Client: A proline set among glutamates marks the site on my target, the bacterial sulfur carrier protein ThiS.

The target sequence is: MRIFANGSPYDVDAGATVTDFIRSRALDPRFVVVERNGEPLERERYDEVHLGEGDRLELVRAVAGG

My starting 88-residue minibinder is: SNEPRRHKIRIRIKKEYKESLESHLSGLRVIDETEDSVEFTLFMTFASSQFREKMQQLFAIILAAAGPDGLEPVYFSRATEEDEEELQ

Backbone model:
């Protein structure tokens, strides 16, 4: 299925969670804040929320890279 | 909806950076303090279209005040009705 993260499209497997996606981007879920479809997504729910077709995620790292 | 909404951010840092963070950010409210760390709540109002910009700006400030070693996981949510009452 297709989702959008920070304005870019991604093909993700059916059943993928928000945690799965964050890790697929080589990011640590502990240090990423997420807004999904215009709503805050609490970190405690990353493992239980499954991505759907056309989901729009905005991801921000809490720690500067590099 | 692109209406501005109030958001709650919980920030936990090593205690040695408490005063540094307080000097870089106004509006911090201490909600827990241990021998080793301090946790703050910060409320920010912004529209969904501003989410990335506002969070990037916030995290740049935190990094400048505490560095990557001082920050524990950040919690982000919508302000609750109880939160709104406490802000009055």
């Amino acid at each position: 299925m297709r989702i959008f993260a920070n304005g870019s499209p991604y093909d993700v497997d059916a059943g993928a969670t928000v945690t799965d996606f964050i890790r697929s981007r080589a990011l640590d879920p502990r240090f990423v804040v997420v807004e999904r479809n215009g709503e805050p997504l609490e970190r405690e729910r990353y493992d239980e929320v499954h991505l759907g077709e056309g989901d729009r995620l905005e991801l921000v790292r809490a720690v500067a890279g590099g | 909806s692109n209406e501005p909404r109030r958001h709650k951010i919980r920030i936990r840092i090593k205690k040695e950076y408490k005063e540094s963070l307080e000097s870089h950010l106004s509006g911090l409210r201490v909600i827990d303090e241990t021998e080793d760390s301090v946790e703050f709540t910060l409320f920010m109002t912004f529209a969904s279209s501003q989410f990335r910009e506002k969070m990037q700006q916030l995290f740049a400030i935190i990094l400048a005040a505490a560095g990557p070693d001082g920050l524990e996981p950040v919690y982000f949510s919508r302000a609750t009705e109880e939160d709104e009452e406490e802000l009055q």

Consultant: Every structure and binding outcome here is a computer prediction, not a measurement. Each design is compared with the parent sequence, the best so far. Replaced residues are always the binder's, and the partners they touch are the target's.

Client: Arg5 in strand 1 grazes target Glu39. Arg52 in helix 2 touches Asn6 and Val60 and salt-bridges Glu58. Does Arg5Asn with Arg52Lys improve affinity?

Consultant: No, predicted affinity drops. Asn5 has no lasting partner, and Lys52 keeps only Val60. Losing charge pairing may hurt, though neither replacement is isolated.

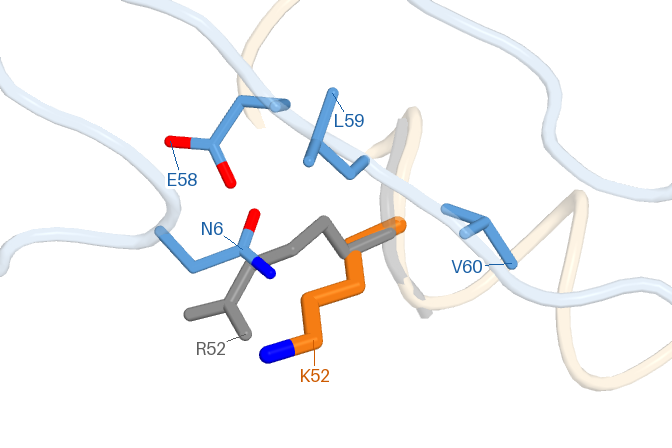
Arg52Lys near target Asn6, Glu58 and Val60, with the old side chain gray, the new orange and target residues blue. These views use one predicted model apiece and draw its polar contacts as dashes; the text follows the consensus of the predictions, so the two can differ.

Client: In helix 2, Phe51 lies against target Val33, Val34, Glu35, Glu58 and Val60, and Phe59 against Val33, Val60, Arg61 and Ala62. Which way does affinity move with Phe51Arg and Phe59Met?

Consultant: Sharply downward in the prediction, with no reliable placement of the binder. Both rings leave a valine-rich surface, where a buried charge is probably costly.

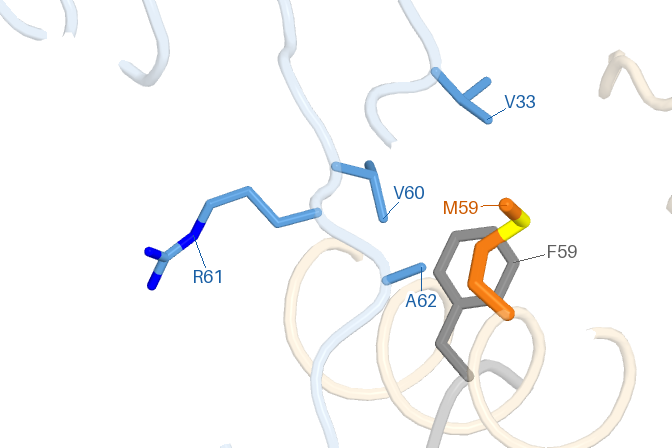
Phe59Met near target Val33, Val60, Arg61 and Ala62.

Client: Leu63 in helix 2 touches target Ala64, and Phe76 in strand 4 touches Val33 and Pro40. Do Leu63Trp and Phe76Met reduce binding?

Consultant: Yes, they reduce predicted binding. Both keep the same partners, so the contacts leave this unexplained.

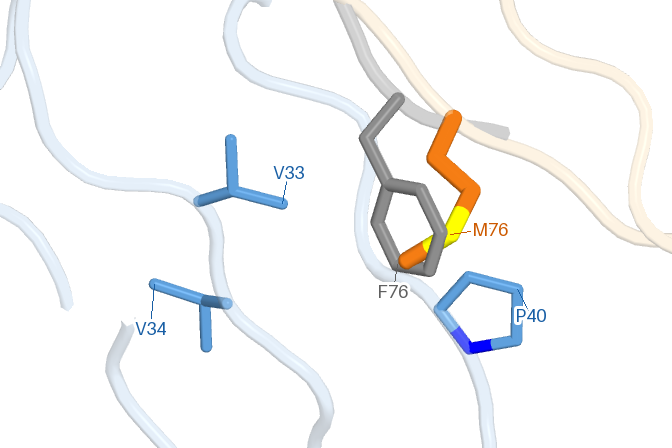
Phe76Met near target Val33, Val34 and Pro40.

Client: Phe51 covers the target's valines, while Arg78 in strand 4 salt-bridges Glu39 and rests on Pro40. How would binding shift with Phe51Ser and Arg78Leu?

Consultant: It is expected to weaken. Ser51 hydrogen-bonds to Glu35, which binder Ser48 stops doing, and Leu78 keeps only Pro40. New contacts with target Gly38 apparently cannot repay the lost ring and salt bridge.

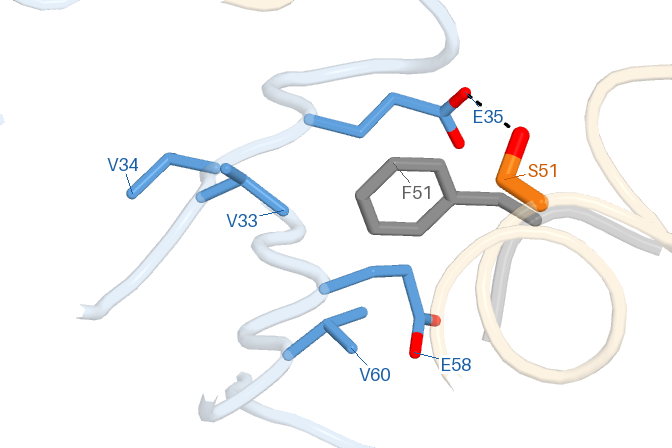
Phe51Ser near target Val33, Glu35 and Val60.

Client: Ser48 in helix 2 hydrogen-bonds to target Glu35, which Phe51 also touches. After Ser48Asn and Phe51Gln, does binding go down?

Consultant: Yes, predicted binding falls steeply, and no trustworthy pose emerges. A polar amide is probably poor cover for the valines.

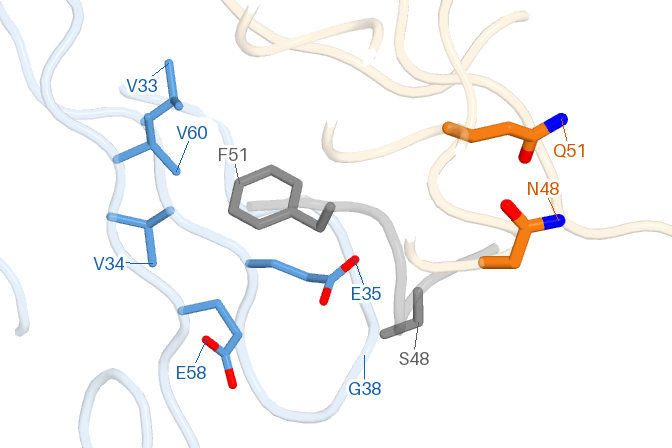
Phe51Gln and Ser48Asn laid onto the parent's pose, near target Val33, Glu35 and Val60.

Client: Arg10 in strand 1 salt-bridges target Glu44, as Arg78 does Glu39. Do Arg10Leu and Arg78Lys improve affinity?

Consultant: No, predicted affinity is about steady. Both bridges vanish, and Lys78 merely brushes Glu42. They may be dispensable, or offset by binder Ser48 and Phe51 reaching target Gly38 and Pro40.

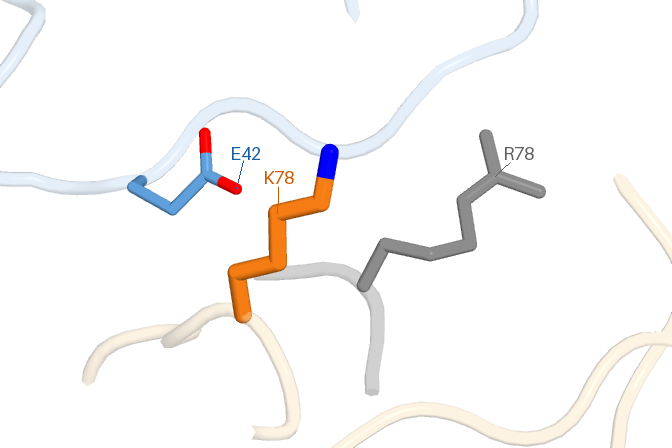
Arg78Lys near target Glu42, with the old binder laid onto the new pose.

Client: Phe59 sits on target Val33, Val60, Arg61 and Ala62. Which direction does affinity take with Phe59Tyr?

Consultant: Upward, by prediction, so Tyr59 enters the parent sequence. The ring keeps its partners, binder Gln56 reaches target Val60, and the backbone of binder Val74 hydrogen-bonds to target Arg43. Those gains may outweigh binder Phe76 leaving Val33.

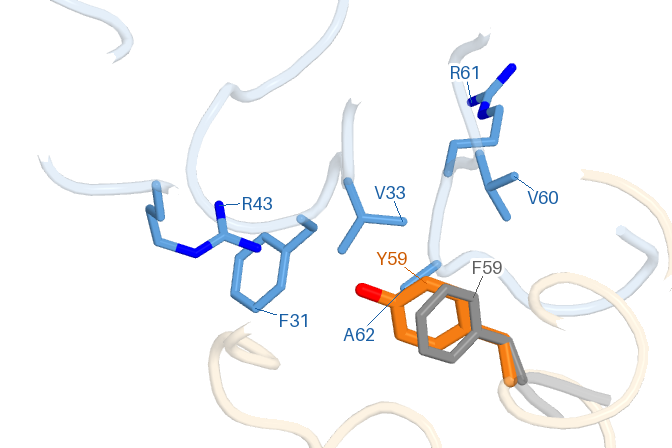
Phe59Tyr near target Val33, Arg43, Val60 and Ala62.

Client: Ser48 bonds to target Glu35, and Pro73 in strand 4 meets Arg30, Phe31 and Arg43. Do Ser48Asp and Pro73Arg reduce binding?

Consultant: Yes, greatly, in the prediction, and the pose is uncertain. Each puts a charge near its own kind, so repulsion is plausible.

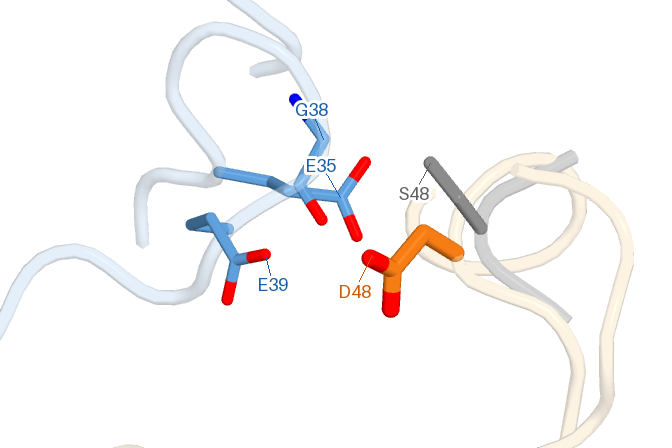
Ser48Asp laid onto the parent's pose, near target Glu35, Gly38 and Glu39.

Client: Phe51 rests on the valine patch, and loop residue Leu71 on target Phe31 and Ala62. How would binding shift with Phe51Asn and Leu71Met?

Consultant: It is predicted to weaken severely, without a dependable pose. Asparagine is probably too small and polar for that patch, though Met71 may contribute.

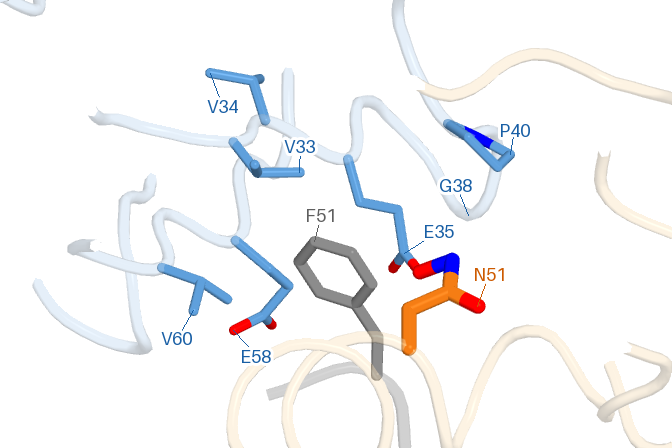
Phe51Asn near target Val33, Val34 and Val60.

Client: Leu63 now touches target Val63, and Ser77 in strand 4 touches Glu42. After Leu63Trp and Ser77Thr, does binding go down?

Consultant: Yes, modelled binding goes down. Trp63 shifts to Ala64, while Thr77 keeps Glu42. The extra bulk may fit poorly, but the contacts show no clear cause.

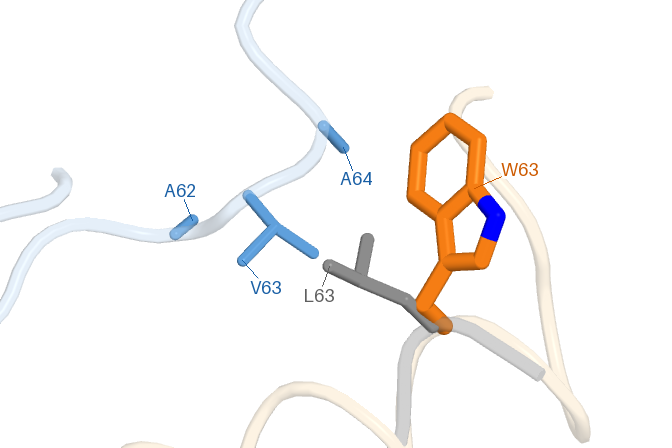
Leu63Trp near target Ala62, Val63 and Ala64.

Client: Phe76 leans on target Pro40. Does Phe76Tyr improve affinity?

Consultant: No, computed affinity drops, although Tyr76 touches both Pro40 and Val33. Perhaps its hydroxyl is unwelcome in these nonpolar surroundings.

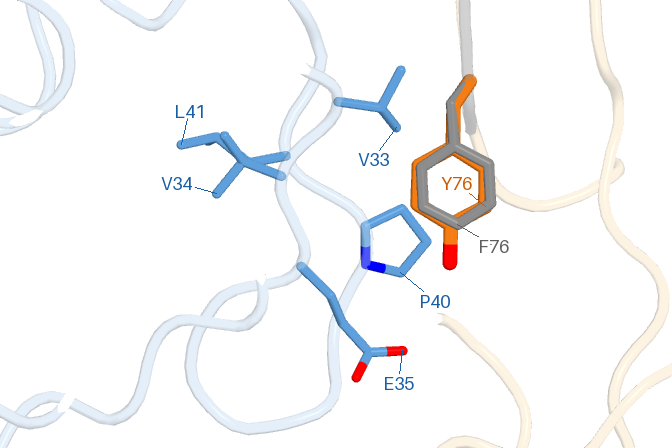
Phe76Tyr near target Val33, Val34 and Pro40.

Client: Glu72 in strand 4 only skims target Phe31. Which way does affinity move with Glu72Asp?

Consultant: Downward, as modelled. Asp72 skims the same residue, so the contacts offer no explanation. Aspartate's lower preference for strands is one possibility.

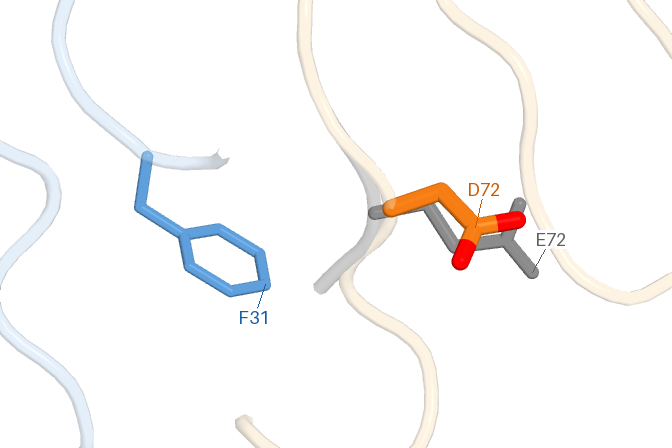
Glu72Asp near target Phe31.

Client: Phe51 spans the valine patch, and Leu63 meets target Val63. Do Phe51Leu and Leu63His reduce binding?

Consultant: Yes, the predicted loss is large. Leu51 keeps only Glu35 and Val60, His63 moves to Ala64 and Gly65, and binder Tyr59 loses Val33. Being hydrophobic may not suffice at position 51, although histidine could share the blame.

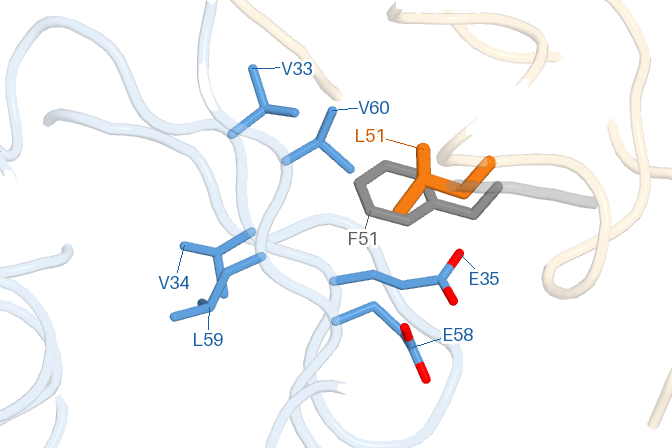
Phe51Leu near target Val33, Glu35 and Val60.

Client: Tyr59 covers target Val33, Val60, Arg61 and Ala62, while loop residue Ala66 has no regular partner. How would binding shift with Tyr59Phe and Ala66Leu?

Consultant: It is expected to strengthen, and both join the parent sequence. Phe59 keeps those partners, and binder Phe76 regains Val33. Leu66 is now the only difference from the start, so it accounts for the gain over that design. Having no stable target contact, it may act through the binder's own fold.

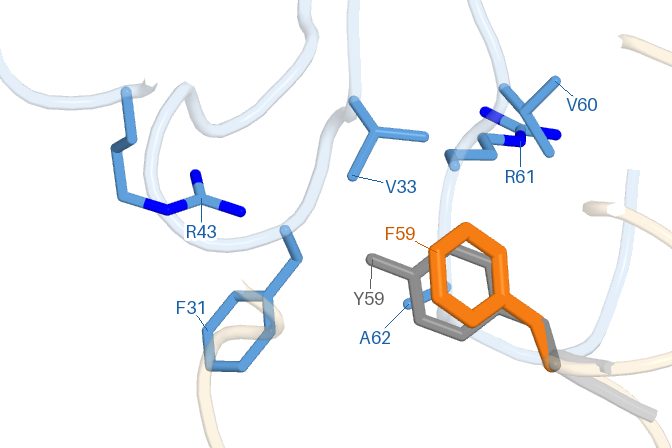
Tyr59Phe near target Val33, Val60, Arg61 and Ala62.

Client: Arg5 now salt-bridges target Glu39, and Phe76 covers Val33 and Pro40. After Arg5Glu and Phe76Ala, does binding go down?

Consultant: Yes, far down in the prediction. Glu5 loses the bridge, and Ala76 hardly reaches the target. Reversing a charge and stripping away a ring could both matter.

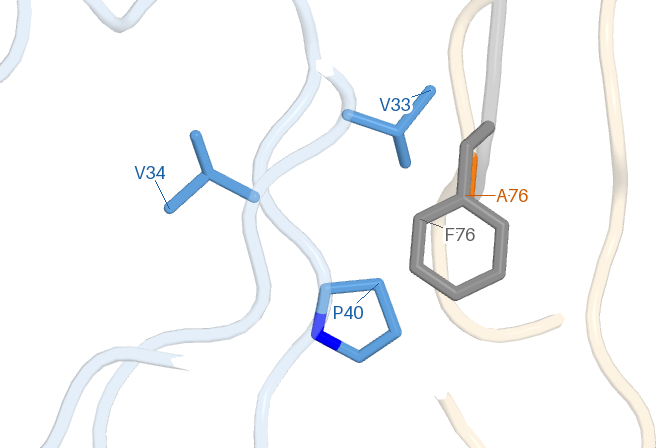
Phe76Ala near target Val33, Val34 and Pro40.

Client: Tyr75 in strand 4 lies along target Arg43 and Glu44. Does Tyr75Trp improve affinity?

Consultant: No, predicted affinity drops sharply. Trp75 keeps both partners, but binder Val74 loses its backbone hydrogen bond to Arg43. In this parent sequence, the larger ring may displace the strand.

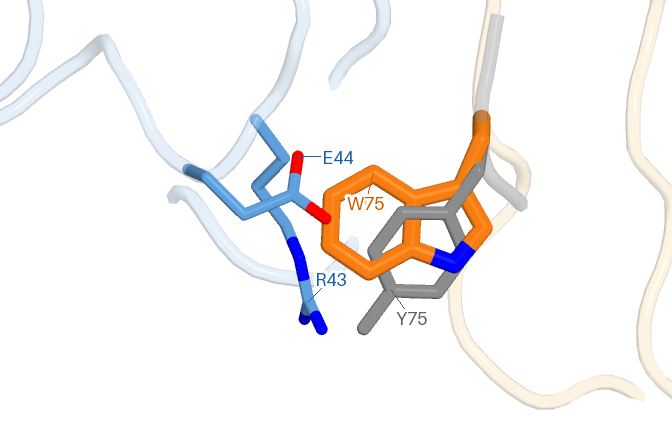
Tyr75Trp near target Arg43 and Glu44.

Client: Pro73 touches target Arg30 and Phe31, and Tyr75 touches Arg43 and Glu44. Which direction does affinity take with Pro73Gly and Tyr75Trp?

Consultant: Upward in the prediction, and both are carried forward. Gly73 makes only glancing contact, while Trp75 rests on Arg43. Binder Val74 keeps its Arg43 bond and adds a backbone-to-backbone hydrogen bond with target Arg30. Since tryptophan alone fares badly, glycine makes the difference, probably by freeing the strand to settle against the target.

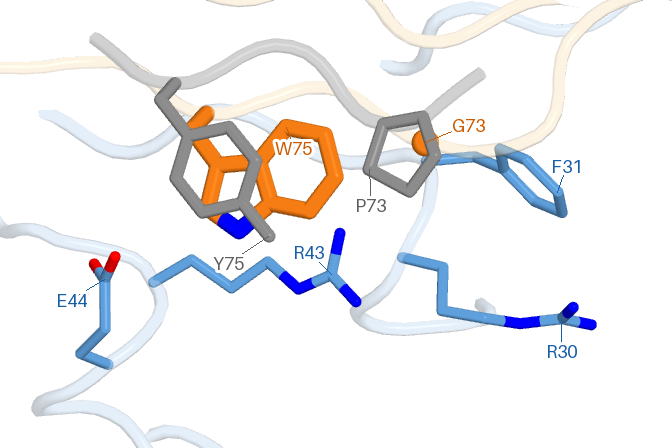
Pro73Gly and Tyr75Trp near target Arg30, Phe31, Arg43 and Glu44.

Client: Met55 in helix 2 covers target Val33 and Val60, and Trp75 lies on Arg43. Do Met55Gln and Trp75Glu reduce binding?

Consultant: Yes, they greatly reduce computed binding. Gln55 sets a polar group against the valines, and Glu75 approaches the like-charged Glu44, both probably unfavorable. Binder Arg10 also loses its salt bridge, and binder Val74 its Arg43 bond.

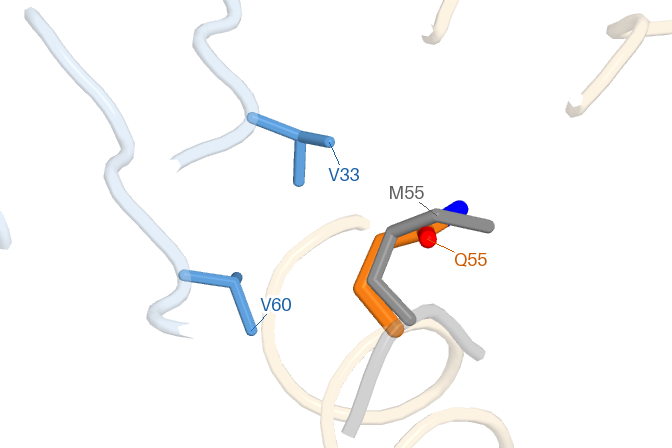
Met55Gln near target Val33 and Val60.

Client: Arg52 touches target Asn6 and Val60 and salt-bridges Glu58, while Glu72 grazes Arg30 and Phe31. How would binding shift with Arg52Lys and Glu72Met?

Consultant: It is expected to stay about level, so the parent sequence stands. Lys52 keeps Val60 and, this time, the salt bridge, which may explain why it is tolerated here. Met72 remains peripheral.

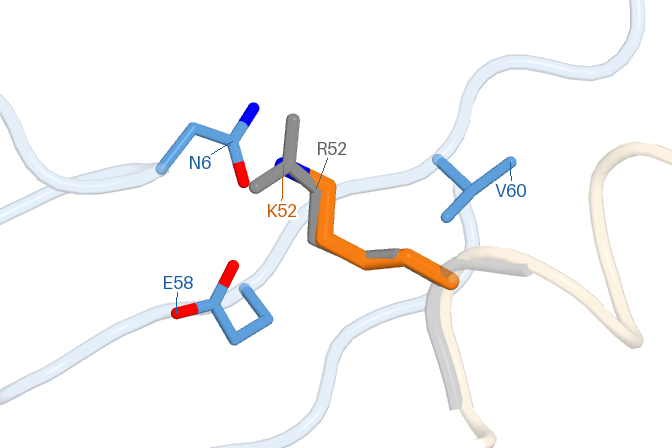
Arg52Lys near target Asn6, Glu58 and Val60.

Client: Which design is best overall?

Consultant: The one carrying Ala66Leu, Pro73Gly and Tyr75Trp. It is predicted to bind far better than the start, with a confidently modelled interface.

Its sequence is: SNEPRRHKIRIRIKKEYKESLESHLSGLRVIDETEDSVEFTLFMTFASSQFREKMQQLFAIILAALGPDGLEGVWFSRATEEDEEELQ

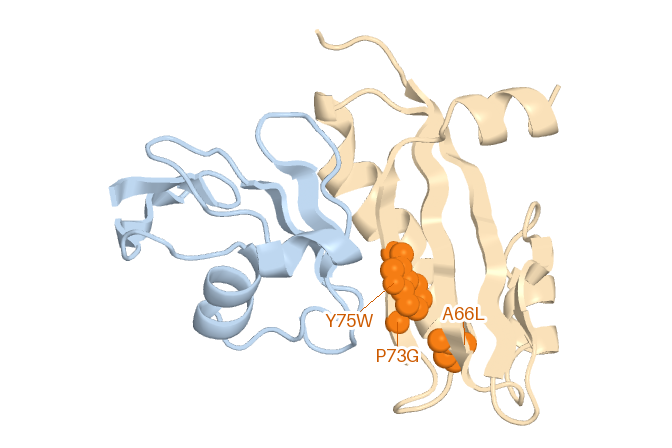
The final complex, with the target pale blue, the binder pale orange and side chains differing from the start as orange spheres.

Client: What does this target want from a binder?

Consultant: The predictions favor a nonpolar face on helix 2, with Phe51, Met55 and phenylalanine or tyrosine at 59 covering target Val33 and Val60. Binder Leu63 and Leu71 extend that cover to target Ala62, and Leu66 seems to help indirectly. On strand 4, they favor Phe76 against target Pro40, and Trp75 against Arg43 when accompanied by Gly73, with the Val74 backbone hydrogen-bonded to the target.

Around the edge, binder Ser48 and a positive residue at 52 suit target Glu35 and Glu58, while the salt bridges from binder Arg10 and Arg78 look more negotiable. The predictions argue against giving up the ring at 51, altering Phe76, shortening Glu72 to aspartate, putting polar groups on the valines or bringing like charges together, although several of those warnings rest on paired replacements.